# Designing a minibinder against a Verrucomicrobiae integrase

The target was an integrase from Verrucomicrobiae: MPTFPVKLSKGSHVVTIYAPSVAKPSYRVVFRVQQKRHSKYFKSYEEARKRANLILTQIASGNNLGAGFTTAESQQFDLLRKSAKLRGVSPEKAIANWIASLPIITW

The starting binder was: SLDERKQALINAALARIKHKKARKGMRKVADLLVDGDEEKAEKLFEKVIKKYNAPEEDLKSVYRILMLIVDYFDEQQ

Predicted starting complex, target first:
């Protein structure tokens, strides 16, 4: 077993693997895309290591499909967090307000 | 609890989808995101879009909100 956390890097990109704990009984692969933190969980180190390498390769090549957010959405989420902090509104409440503002989706 | 609050927000996001079968499909997508299996979640999402002829851009907004919720609560643990 390696020493945790395990950091994998390629250029300026870093993917970190955290060991399981009592509170989080899975290996956690943590990385950042466009200044947003993302986590993925795995039952085994081998699967976590394989996925971490894949993610690192994808990020280094500019492929952000695994991150999910567009640049515009990332900026909107950052504005939401910043606005909630300035107004003293909890982030959970800010997320709830954003959901309530979504259009109703019918077809 | 943290889990209950997370599920309440997921439920609220899914409630924006009025098509019952597509909403159930998106519930399964949300469960995969909670488990951290984004690859399967994206594949299932694409299948839900095709199977129910769903408005893709609208459901993408829900998908991204679901990812936001999951990321936020993962950070709280």
């Amino acid at each position: 077993m390696p020493t945790f956390p395990v950091k994998l890097s390629k250029g300026s990109h870093v993917v970190t693997i955290y060991a399981p704990s009592v509170a989080k009984p899975s290996y956690r692969v943590v990385f950042r895309v466009q200044q947003k933190r993302h986590s993925k969980y795995f039952k085994s180190y081998e699967e976590a290591r394989k996925r971490a390498n894949l993610i690192l390769t994808q990020i280094a090549s500019g492929n952000n499909l695994g991150a999910g957010f567009t640049t515009a959405e990332s900026q909107q989420f950052d504005l939401l967090r910043k606005s909630a902090k300035l107004r003293g509104v909890s982030p959970e409440k800010a997320i709830a307000n954003w959901i309530a503002s979504l259009p109703i989706i019918t077809w | 609890s943290l889990d209950e609050r997370k599920q309440a927000l997921i439920n609220a996001a899914l409630a924006r989808i009025k098509h019952k079968k597509a909403r159930k499909g998106m519930r399964k997508v949300a469960d995969l995101l909670v488990d951290g299996d984004e690859e399967k979640a994206e594949k299932l999402f694409e299948k839900v879009i095709k199977k129910y002829n769903a408005p893709e851009e609208d459901l993408k907004s829900v998908y991204r909100i679901l990812m936001l919720i999951v990321d936020y609560f993962d950070e709280q643990q």

All structures and binding effects described here were inferred by computation, and none was observed in an experiment.

## The binder's helices and the target's E92 to L102 surface

Trial 1 changed the binder's N to L at position 53, L to I at 59 and E to F at 75. Predicted affinity held level, so the starting binder remained the working design. L53 still only grazed target W107, while I59 added target I105. In a shifted pose, F75 on helix 4 left the edge of target R81 for F31, V33 and N64. The extra packing brought no net benefit.

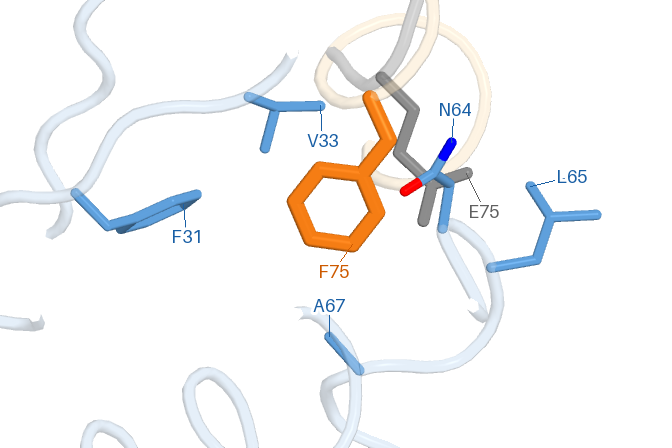
E to F at position 75 near target F31, V33 and N64, with the old side chain gray, the new one orange and target residues blue. In every panel, a dashed line is a polar contact in that particular model; the discussion ignores those that don't recur across predictions.

Trial 2 tried D to I at position 35 and E to S at 38. The variant ranked about the same and was set aside. Position 35 had no stable target partner either way. On helix 3, serine gave up the salt bridge to target K40, which suggested that this charge pair was dispensable.

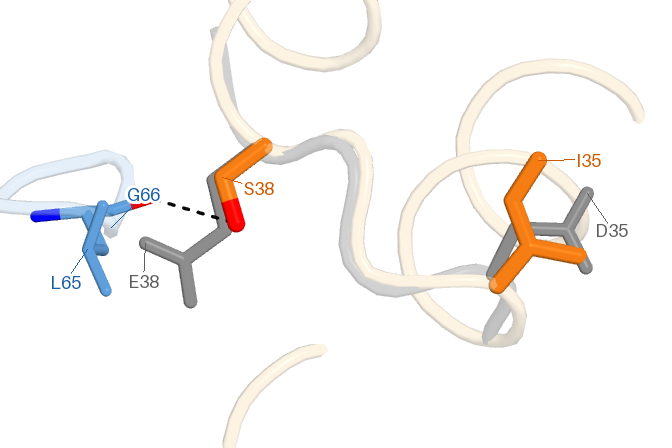
E to S at position 38 and D to I at 35, with target L65 and G66.

Trial 3 combined R to K at position 16, E to D at 38 and P to V at 55. Predicted affinity fell. K16 added target A100, D38 moved its salt bridge from target K40 to R37, and V55 added target I105. But the pose shifted, and binder I17 and A54 lost target W107. Removing a rigid proline may have loosened the loop beside that tryptophan.

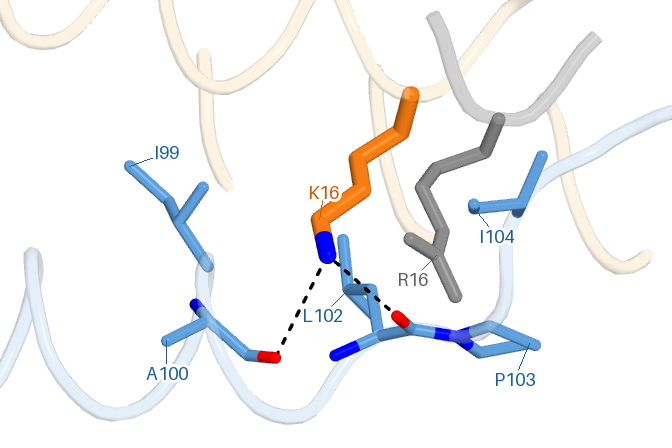
R to K at position 16 beside target I99, A100 and L102.

Trial 4 brought L to K at position 9, E to D at 42 and M to Q at 67. The modelled interaction was about as strong as before, and the working design stood. On helix 1, L9 had rested against target I95, A96 and I99. In a shifted pose, lysine kept I99 and reached E92, its long carbon chain perhaps standing in for leucine. Positions 42 and 67 stayed peripheral.

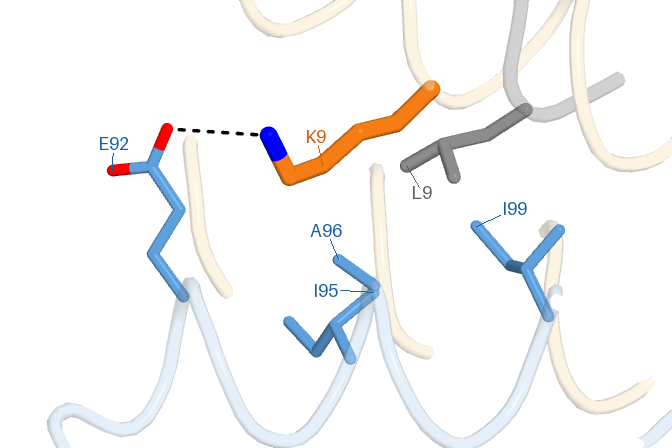
L to K at position 9 among target E92, I95, A96 and I99.

Trial 5 paired L to Y at position 9 with F to K at 73, and the result was a predicted loss. Tyrosine traded target A96 and I99 for F77 and E92, while position 73 let go of target E92. The binder moved, parting its I65 from target W98. The ring may have been too bulky at position 9, though the lysine could equally have been responsible.

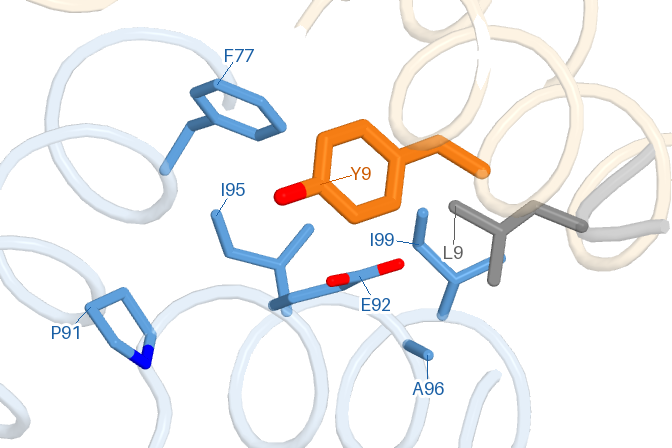
L to Y at position 9 near target F77, E92 and I95.

Trial 6 changed R to H at position 5 and M to K at 67. This gave a large predicted gain and became the working design. Curiously, H5 lost the salt bridge to target E92, and K67 merely brushed target G66, as methionine had. Elsewhere, binder S61 gained a hydrogen bond to target E73, and binder R16 moved its hydrogen bond from the backbone of target L102 to P103 and settled against I105. These small rearrangements did not readily explain so large a gain, and neither substitution was tested alone.

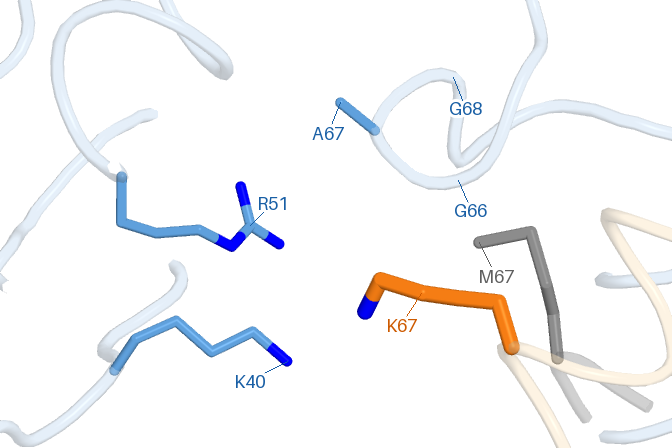
M to K at position 67 near target K40, R51 and G66.

## The target's tail and the binder's fourth helix

Trial 7 introduced R to L at position 16, H to R at 19 and Y to W at 72. Together they were predicted to strengthen binding, and all were carried forward. L16 lay against hydrophobic target I99 and L102 and kept the backbone pairing with I105. In the following loop, R19 retained contact with target W107 and added a hydrogen bond to its backbone.

On helix 4, W72 gave up tyrosine's hydrogen bond to target E92 but covered P91 and I95 as well as F77, R81 and E92. Broader nonpolar packing and a better-held tail were both plausible contributors.

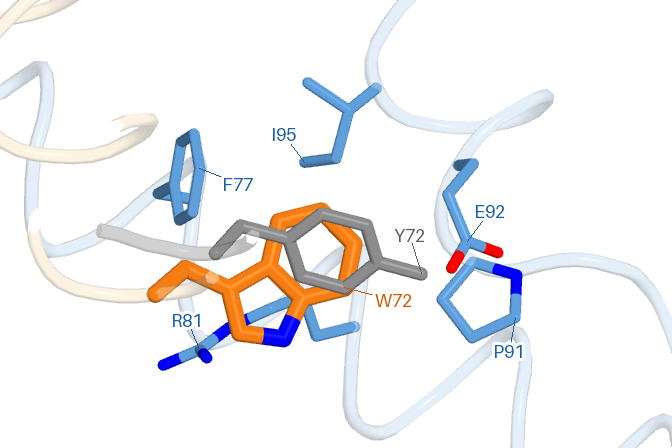
Y to W at position 72 against target F77, R81, P91, E92 and I95.

Trial 8 tested K to Q at position 18 with L to D at 68. Predicted affinity fell sharply. Q18 kept its backbone bond to target I105 but lost I104. L68 had nestled against target E73, S74 and F77, and in a shifted pose aspartate formed a salt bridge with target K36 and a hydrogen bond with S74. Those bonds may not have repaid the cost of bringing a negative charge against F77.

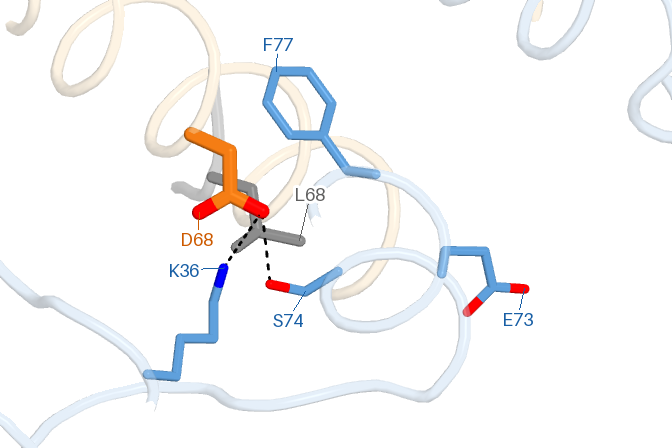
L to D at position 68 with target K36, E73, S74 and F77.

Trial 9 changed A to L at position 22, E to Q at 46 and Y to R at 52. It ranked far lower, and no reliable complex emerged, so the new contacts were unknown. Previously, A22 had touched target W107, the backbone of Y52 had bonded to it, and E46 had only skimmed target L65. Disturbing the space around W107 was one possible cause.

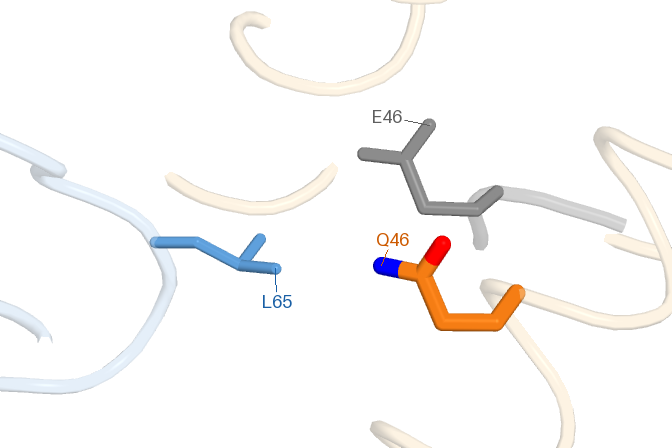
E to Q at position 46 beside target L65.

Trial 10 took R back to H at position 19 and changed R to F at 64. The modelled interaction got much weaker. H19 lost the hydrogen bond to target W107, as did binder N53. In the altered pose, F64 lay against target F69, E73, Q76 and W98, but an uncharged ring could not keep arginine's salt bridge to E73. The new packing apparently failed to make up for the lost polar contacts.

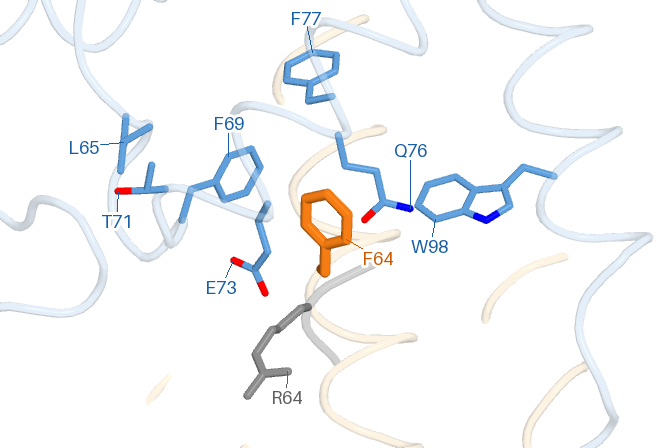
R to F at position 64 among target F69, E73, Q76 and W98.

Trial 11 combined R to L at position 64 with W to N at 72, for a large predicted loss. The binder shifted and the salt bridge to target E73 vanished again. The small, polar N72 scarcely reached target F77 and R81, leaving most of tryptophan's patch behind. Either loss could have been costly.

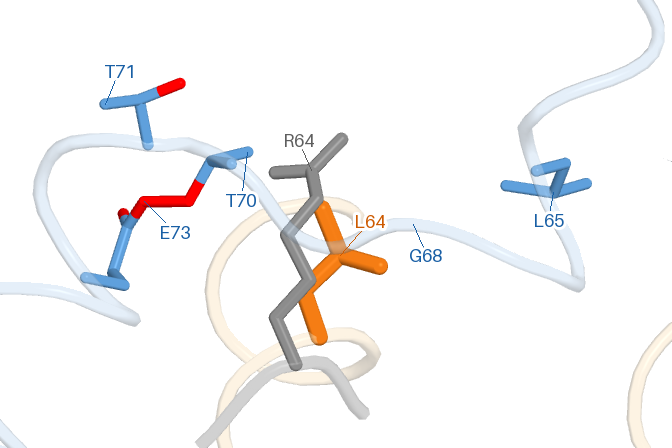
R to L at position 64 near target L65, T70, T71 and E73.

## The rim of the interface and the binder's loops

Trial 12 tried A to L at position 12 and E to Q at 39. The pair was predicted to weaken binding greatly. A12 had hardly reached target I99, whereas leucine met A96. Q39 lost glutamate's faint contact with target K50 and L54. Such modest changes left the outcome unexplained.

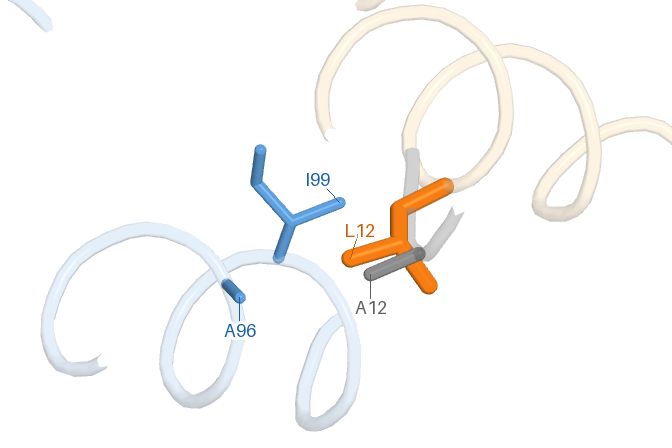
A to L at position 12 beside target A96 and I99.

In trial 13, the substitutions were E to L at position 39 and P to E at 55. Predicted affinity dropped steeply, and the binder could not be placed with confidence. P55 had rested on target W107, where a flexible, charged residue might fit poorly. Position 39 also again lost its negative charge near target K50, so a longer-range attraction may have mattered.

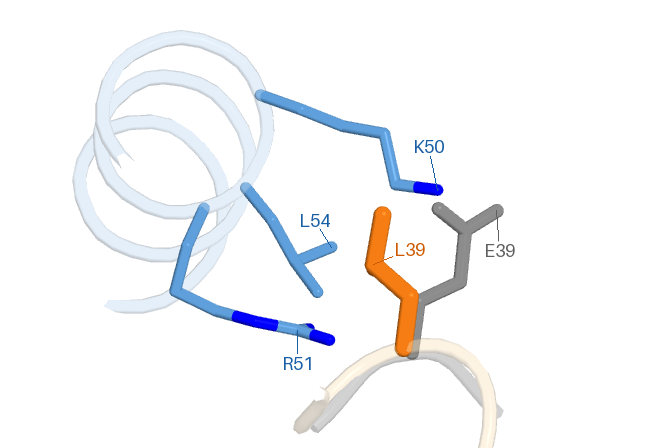
E to L at position 39, overlaid on the earlier pose, with target K50, R51 and L54.

Trial 14 changed K to A at position 18, E to F at 38 and A to R at 54. A large predicted loss followed, with no dependable structure to inspect. In the working design, K18 lay along target I104 and T106, A54 touched W107, and E38 only grazed target R51 and Q58. Trimming one loop residue and enlarging another may have spoiled the fit around the tail.

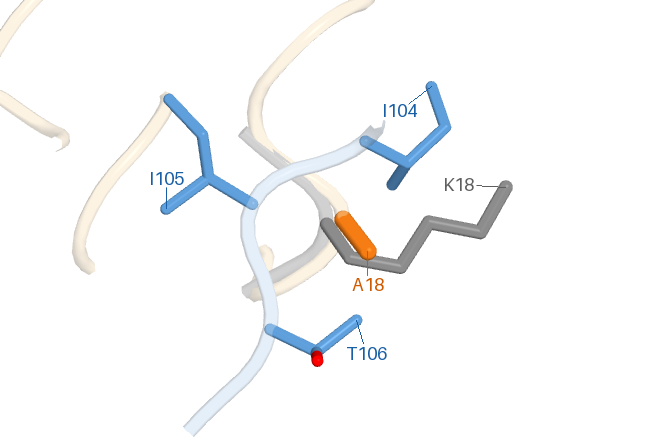
K to A at position 18, overlaid on the earlier pose, with target I104, I105 and T106.

## Helical contacts around target I99 and L65

Trial 15 paired A to N at position 15 with L to M at 16. Predicted binding was essentially unchanged, and neither was kept. Position 15 remained at the fringe of target I104, which binder K18 no longer covered. Methionine preserved leucine's contacts with target I99 and L102 and the backbone bond to I105, and also leaned on I105. Either hydrophobic side chain seemed acceptable.

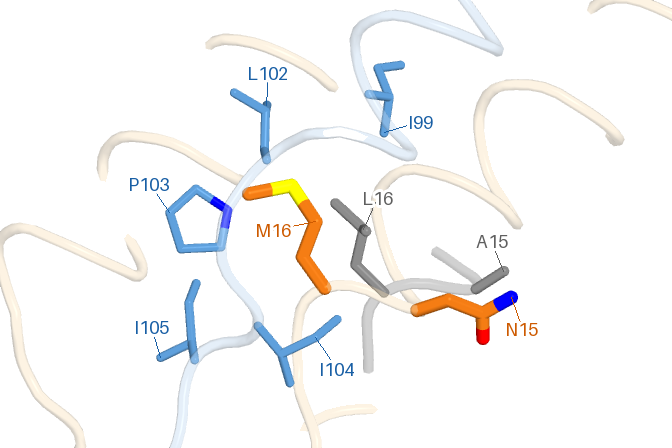
L to M at position 16 and A to N at 15, with target I99, L102, I104 and I105.

Trial 16 brought E to K at position 42 and K to R at 67. It ranked level with the working design, which stayed in place. K42 lost the hydrogen bond to target Q58 and the contact with L65, while R67 still put a positive charge near target K40. Binder F45, K60 and Y63 also came away from target L65. That had happened in trials 8 and 11 too, so it probably was not the main cause of those predicted losses.

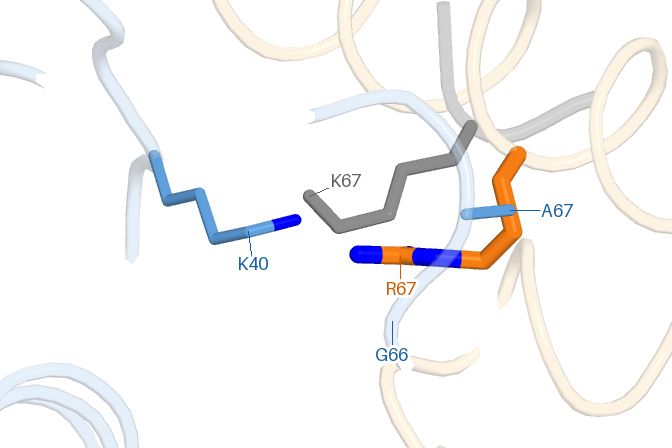
K to R at position 67 near target K40, G66 and A67.

Trial 17 combined L to Y at position 9, L to F at 68 and F to K at 73. The modelled interaction became far weaker, and its geometry was uncertain. L9 had fitted against target I95 and A96, and L68 against target E73, S74 and F77, while binder F73 had only brushed target E92. Larger rings may have crowded the leucine sites, but the substitutions at 9 and 73 had already ranked lower together, leaving the role of F68 unclear.

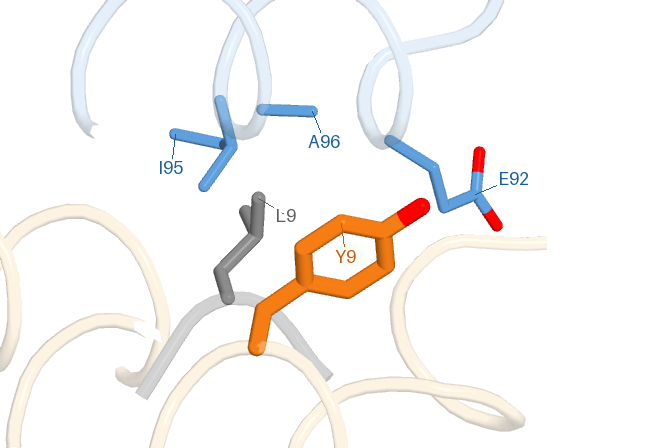
L to Y at position 9 with target E92, I95 and A96.

## The interface as a whole

The best design came from trial 7 and ranked far higher than the start. It carried R to H at position 5, R to L at 16, H to R at 19, M to K at 67 and Y to W at 72, and its interface was predicted with confidence.

Its sequence was: SLDEHKQALINAALALIKRKKARKGMRKVADLLVDGDEEKAEKLFEKVIKKYNAPEEDLKSVYRILKLIVDWFDEQQ

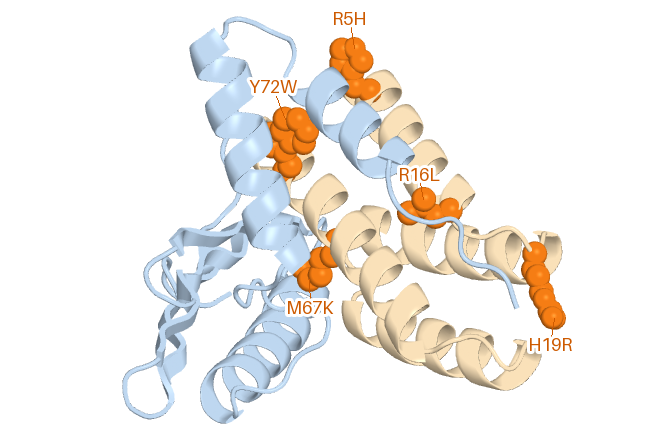
The whole final complex, with the target pale blue, the binder pale orange and side chains that differ from the start as orange spheres.

So what did this target want? Because substitutions always came in groups, each preference was an inference. At the target's tail, the predictions favored backbone pairing with I105 through binder positions 16 and 18, with leucine or methionine at 16 and lysine at 18. Around target W107, they favored a hydrogen-bonding arginine at 19 and the compact A22, A54 and P55.

Along the target's helices, they favored arginine at binder position 64 to pair with E73, leucines at 9 and 68, and a broad aromatic ring at 72 spanning target F77 and I95. Binder H5 and K67 were favored as a pair, and E39 seemed worth keeping, although contacts explained neither preference well.

The predictions went against variants that put an acid at 68, a small polar residue at 72, an uncharged residue at 64, or new bulk or charge at 22, 54 or 55. Extra contacts alone did not reliably raise predicted affinity.